Q: The target is an ASCH domain-containing protein from an unclassified Actinoplanes, possibly just one domain of it: MSTLRAITLRAPWSEAVAVGAKLVENRAVNIKWRGEIAIHAGMQADPAADSDSRIIGLLGENASHAATRGAIVAVARLVGCHQARQPDDPSLTCCGRWGMRLYRGKPAWHLVLADVRRLPKPVPCRGYLHIGWWAKDAVEAEVRAQLDSSLSAA

The starting design is a 76-residue minibinder: MEELLKDGDEKLVSDEQAKKLIKEAKKLVKELGPKKAEFEVQVEEENGKKIVSAQFRGGDKIKSFIVKSKDFEYDR

Folding the sequences together gives this model.
């Protein structure tokens, strides 16, 4: 029985996480568990992200087209989850450049990631809307094999 | 949101199907015990409709579904 949870992001946001730059994900739900979480790049891309200066500076102008889709690309650790603070100065954020103040008109829940390890090869699989969806046994086995064979080059 | 749904393996079900699946999942978790089965539900809201995602895990099975409904109520 799989022990690997995952979260699906659209490219290029998934790639921003995979390279270790985007360590905050914005969602509408509080997540109470912590630990290992696979980063899954969904089949749908977000081409609007190609105009985001953070994405352009990190990944270039065609990032949504170039990034992997339909696969697990990295494994991280979910180390925190909190509602975004709403400081009096609306230009300030509680989690830096990647943390949103609002998500769908309500204070965002910030999922804080750490210890991002990029997989040597993407592991193809379908994703789910459910945050922390359980990977199927075959997917987990391939992810584990890649992590075990990966040198500690990070 | 609908873009993530198009990507997912979750099936969109009716309110009645979701109520039946939730009842069945809770029963299975009770029968198998919390060490052998898990059932998780997440509730979001979009355009006045609730988007409920649910995932059951027990034995070798993972079952997932989504409900989009204005009036759906999930009672833990």
């Amino acid at each position: 029985m799989s022990t690997l949870r995952a979260i699906t992001l659209r490219a290029p946001w998934s790639e921003a996480v995979a390279v270790g730059a985007k360590l905050v994900e914005n969602r509408a739900v509080n997540i109470k568990w912590r630990g290992e979480i696979a980063i899954h790049a969904g089949m749908q891309a977000d081409p609007a992200a190609d105009s985001d200066s953070r994405i352009i500076g990190l990944l270039g102008e065609n990032a949504s087209h170039a990034a992997t889709r339909g696969a697990i690309v990295a494994v991280a650790r979910l180390v925190g989850c909190h509602q975004a603070r709403q400081p009096d100065d609306p230009s300030l954020t509680c989690c830096g450049r990647w943390g949103m103040r609002l998500y769908r008109g309500k204070p965002a829940w910030h999922l804080v990631l750490a210890d991002v390890r990029r997989l040597p090869k993407p592991v193809p699989c379908r994703g789910y809307l459910h945050i922390g969806w359980w990977a199927k046994d075959a997917v987990e086995a391939e992810v584990r094999a890649q992590l075990d064979s990966s040198l500690s080059a990070a | 949101m609908e873009e993530l749904l198009k990507d997912g393996d979750e099936k969109l079900v009716s309110d009645e199907q979701a109520k039946k699946l939730i009842k069945e999942a809770k029963k299975l978790v009770k029968e198998l015990g919390p060490k052998k089965a898990e059932f998780e539900v997440q509730v979001e809201e979009e355009n006045g409709k609730k988007i409920v995602s649910a995932q059951f895990r027990g034995g070798d099975k993972i079952k997932s579904f989504i409900v989009k409904s204005k009036d759906f109520e999930y009672d833990r």

Where does it sit?

A: Its strands lie against the target's Y128–I131 loop and nearby W133 and W134, with the target's basic R5, R104, K106, R126 and K136 also in reach. All structures and binding outcomes here are computed, not measured.

Q: What does the first replacement in the binder, E40L, do?

A: E40 forms a salt bridge with target R5 and a hydrogen bond to H130. With leucine, the design ranks far worse. L40 rests against H130 and W134, but nonpolar contact apparently cannot make up for those polar bonds.

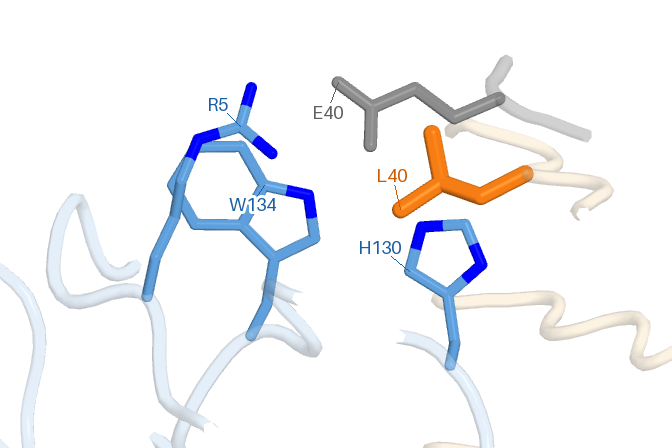
E40L, with the old side chain gray, the new one orange, and target R5, H130 and W134 blue. Here and below, any dashes link polar atoms that lie close in one sampled model; the text follows the consensus of the predictions, so the two can differ.

Q: And E10L, in the binder's first strand?

A: E10 lies against target Y128 and hydrogen-bonds to the L129 backbone. Predicted affinity decreases. Leucine keeps the Y128 contact, but the binder shifts, suggesting that the lost hydrogen bond helps position it.

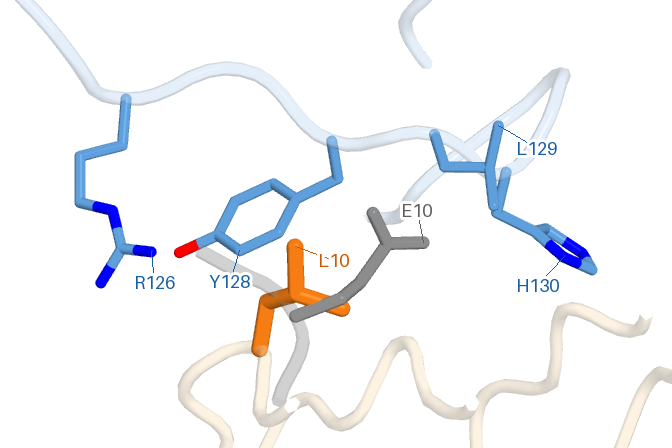
E10L with target R126, Y128, L129 and H130.

Q: What about E38W, in the second strand?

A: E38 only grazes target R5 and W134. The ranking is essentially unchanged. Tryptophan reaches target M1, which seems to add little.

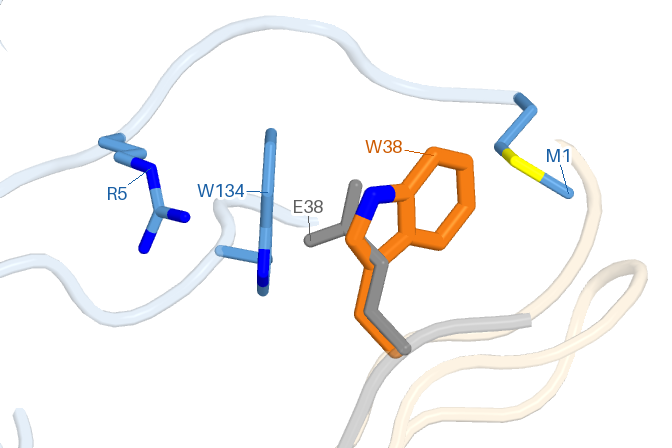
E38W with target M1, R5 and W134.

Q: How does Q55E fare, in the third strand?

A: Q55 contacts target H130, W133 and W134 and hydrogen-bonds to the W134 backbone. Predicted binding stays about the same. Glutamate preserves all of these, probably through its similar shape, though binder S64 leaves target Y128.

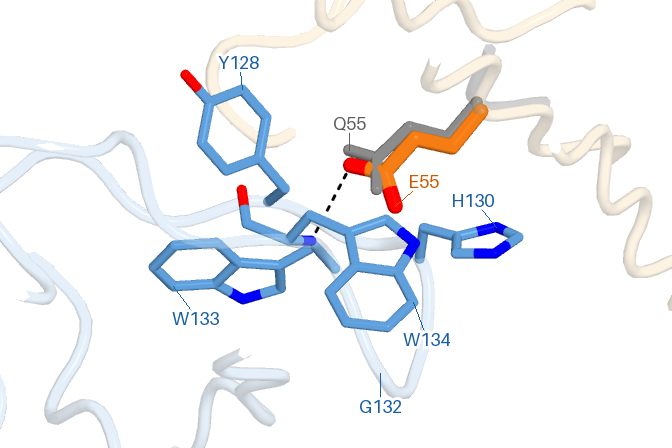
Q55E with target Y128, H130, W133 and W134.

Q: What happens with E38A?

A: This removes the glutamate that skims target R5 and W134. The design ranks better and replaces the start as the incumbent, the design that further steps build on. Both A38 and binder E40 now settle against W134, so a small side chain may let that ring approach.

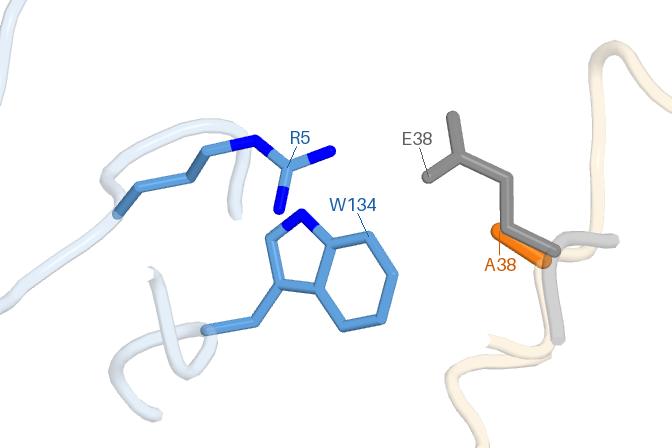
E38A with target R5 and W134.

Q: And K35D, in a binder loop?

A: K35 has only marginal contact with target M1. Predicted affinity increases, and D35 joins A38 in the incumbent. Aspartate is no more engaged, but new backbone hydrogen bonds link binder G8 to target R126 and Y128, and binder D60 to target K136, while binder D9 loses its salt bridge to R126. The benefit may be indirect, with negative charge suiting a basic site.

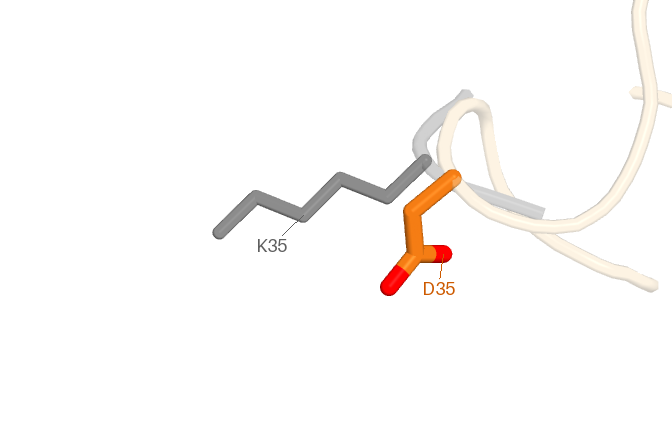
K35D, with no target residue near enough to draw.

Q: What does shortening the glutamine with Q55N do?

A: Q55 still lies against target H130, W133 and W134. The modelled interface deteriorates. Asparagine retains the backbone hydrogen bond but stops packing against W134, so reach appears to matter.

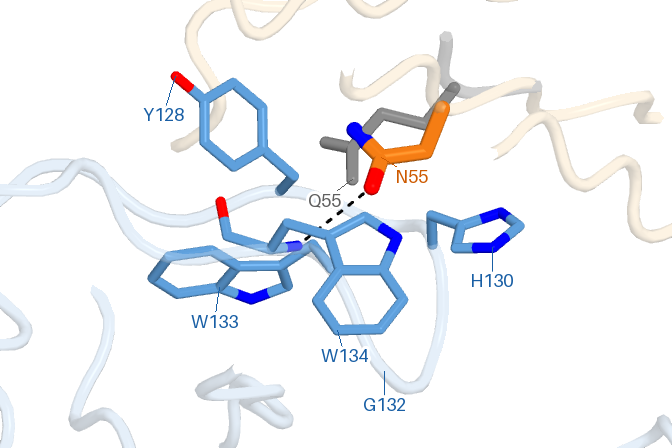
Q55N with target Y128, H130, W133 and W134.

Q: How about F39L, in the second strand?

A: F39 just brushes target W134. The variant is predicted to bind more weakly. Leucine has no stable target contact, and binder G8 loses its hydrogen bonds. Phenylalanine may support the binder's own fold.

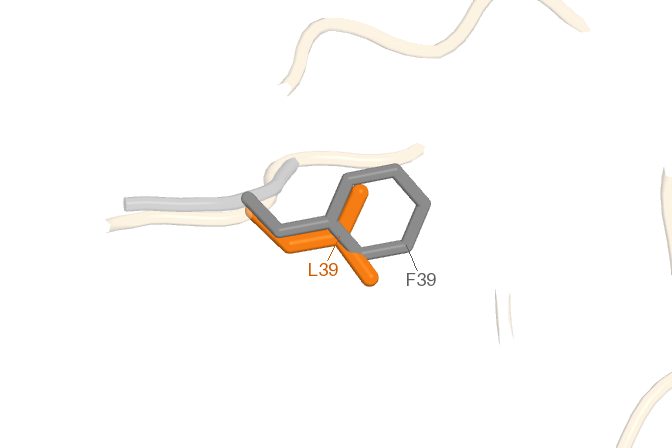
F39L, with no target residue near enough to draw.

Q: And Q17K, in the binder's helix?

A: Q17 makes no lasting contact with the target. This step ranks worse. Lysine makes none either, yet the backbone bonds from binder G8 and D60 disappear. Local contacts do not explain the result.

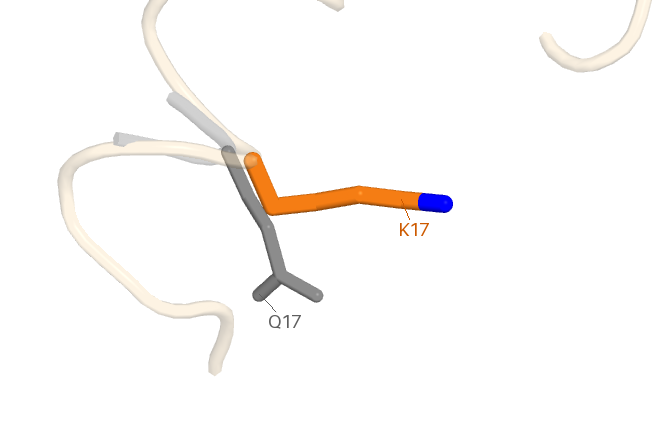
Q17K, with no target residue near enough to draw.

Q: What does an aromatic ring do in E10Y?

A: In the incumbent, E10 touches target Y128 and L129 and bonds to the L129 backbone. The design is predicted to bind worse. Tyrosine keeps only the Y128 contact, which, as with leucine, seems insufficient without the hydrogen bond.

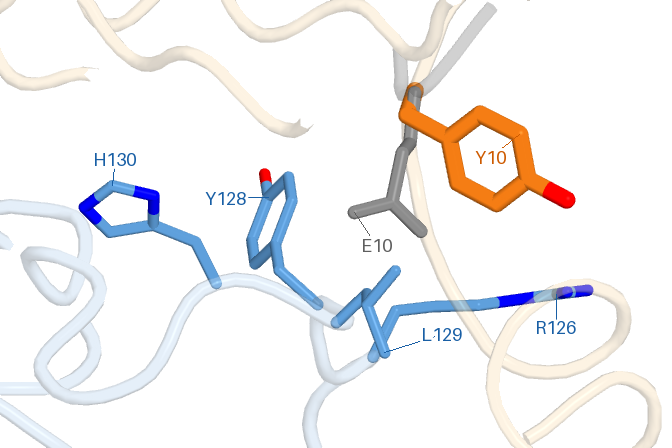
E10Y with target R126, Y128, L129 and H130.

Q: What comes of Q55M?

A: Q55 combines packing against target H130, W133 and W134 with its bond to the W134 backbone. The modelled interface improves, so M55 enters the incumbent. Methionine gives up the bond but keeps the packing and adds Y128. A long, flexible, nonpolar chain probably suits this aromatic patch.

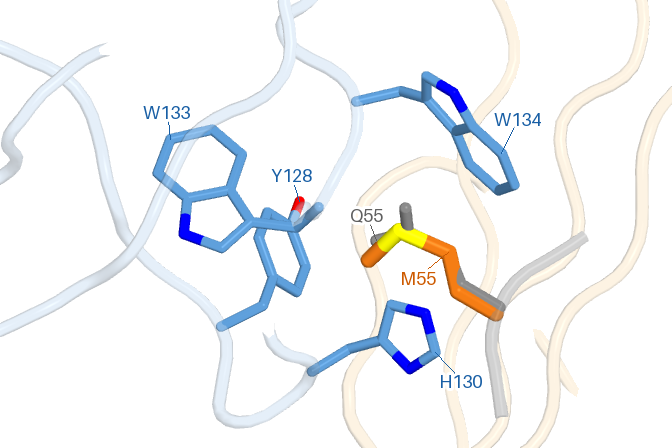
Q55M with target Y128, H130, W133 and W134.

Q: And E10A?

A: E10 now has a salt bridge to target R126, besides its Y128 contact and L129 backbone bond. Predicted affinity decreases sharply. Alanine holds none of these, and binder D9 taking over R126 apparently cannot compensate.

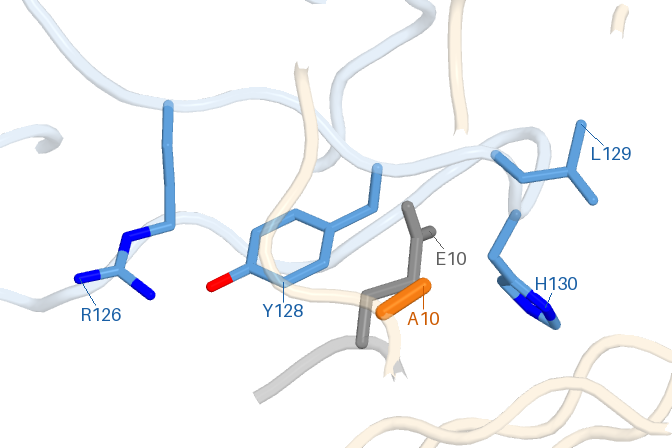
E10A with target R126, Y128, L129 and H130.

Q: How does E46Q do, in the second strand?

A: E46 lies along target R104 and forms a salt bridge with it. The replacement ranks worse. Glutamine still touches R104 and hydrogen-bonds to it, which points to the charge as the useful feature.

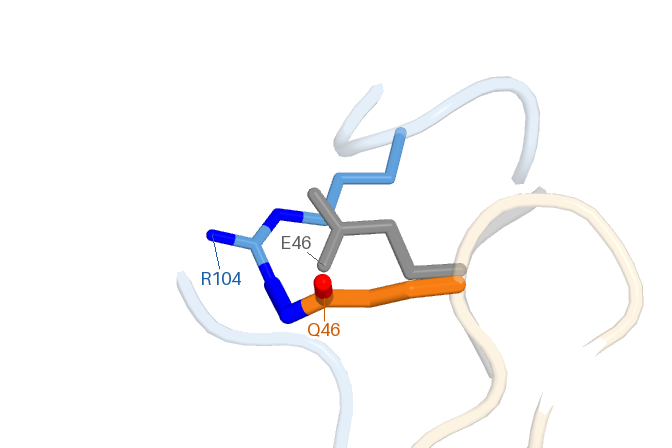
E46Q with target R104.

Q: What about E10D, which keeps the charge?

A: E10 engages target R126, Y128 and the L129 backbone. This variant is predicted to bind more weakly. Aspartate keeps the latter two but cedes the R126 salt bridge to binder D9, probably because it is too short.

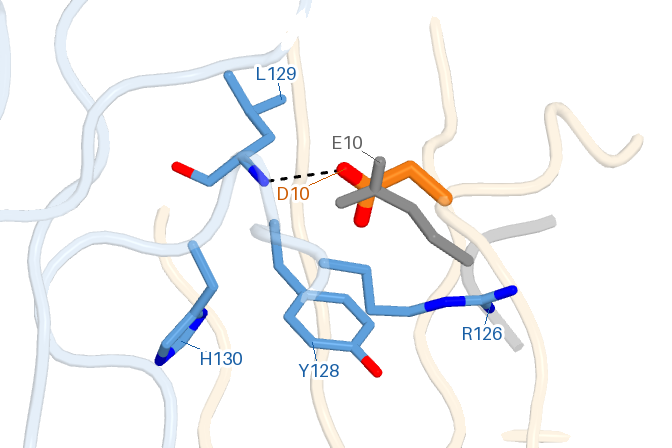
E10D with target R126, Y128, L129 and H130.

Q: And D35N?

A: D35 scarcely reaches target M1. The modelled interface deteriorates. Asparagine has no persistent target contact, binder G8 loses its hydrogen bonds, and binder D7 loses a salt bridge to target K136. Since the two side chains are similar in shape, charge is the likely difference.

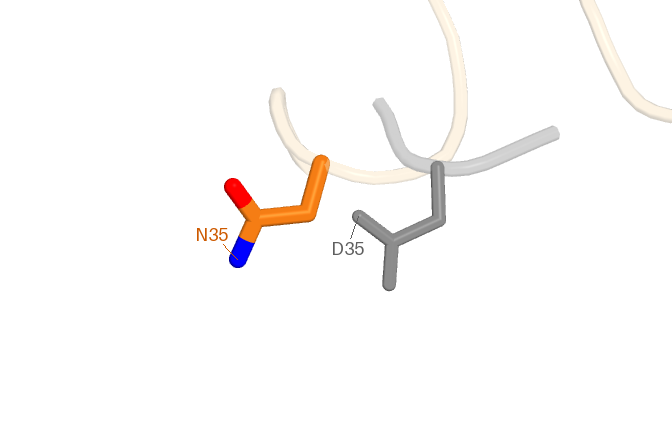
D35N, with no target residue near enough to draw.

Q: What does E45D do?

A: E45, in the second strand, forms a salt bridge with target K106. Predicted affinity holds about level, and the incumbent stays. Aspartate keeps the bridge and also rests against K106, whose flexibility may accommodate either length.

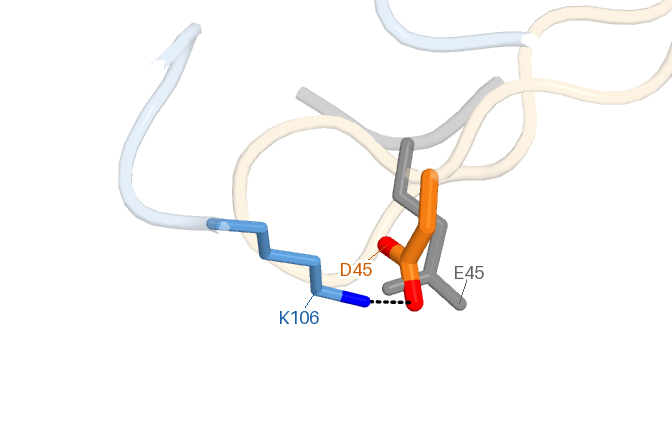
E45D with target K106.

Q: And D35L?

A: Again, D35 has only its glancing contact with target M1. The design ranks worse. Leucine grazes M1 too, but binder G8 loses its bond to target R126, and binder D60 its bonds to K136 and D137. This also fits an indirect role for the negative charge.

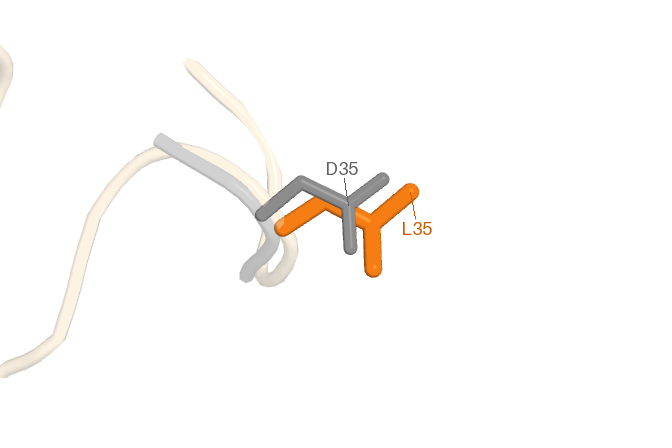
D35L, with no target residue near enough to draw.

Q: Which design is best overall?

A: The one carrying E38A, K35D and Q55M. It ranks far better than the start, and its interface is predicted with confidence: MEELLKDGDEKLVSDEQAKKLIKEAKKLVKELGPDKAAFEVQVEEENGKKIVSAMFRGGDKIKSFIVKSKDFEYDR

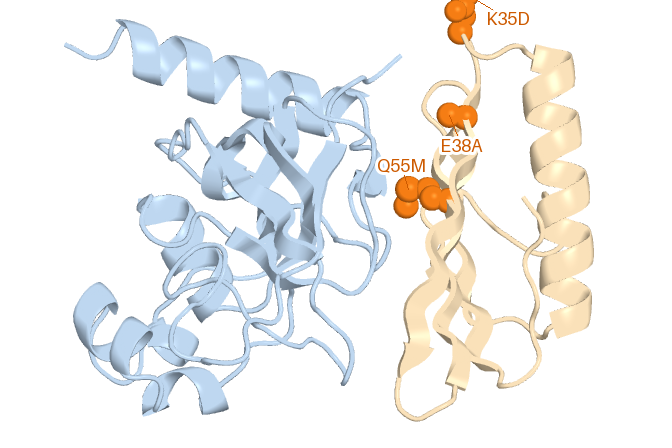
The final complex, with the target pale blue, the binder pale orange and the changed side chains as orange spheres.

Q: So what does this target want from a binder?

A: The predictions favor close packing on its aromatic patch, surrounded by acids that meet its basic residues. At binder position 55, methionine does best among the residues tried, spanning target Y128, H130, W133 and W134. At position 38, a small alanine beside W134 is preferred.

Among the binder's acids, E10 appears to need both its length and its charge to reach target R126 and the L129 backbone. E40 pairs with target R5 and H130, and E46 with R104, while either acid serves at 45, opposite K106. Aspartate is favored at 35 despite hardly meeting the target.

The predictions argue against trading the acids at 10, 35, 40 or 46 for neutral residues, or shortening 55 to asparagine. They also favor keeping binder F39 and Q17, so a residue with little target contact is not necessarily free to change.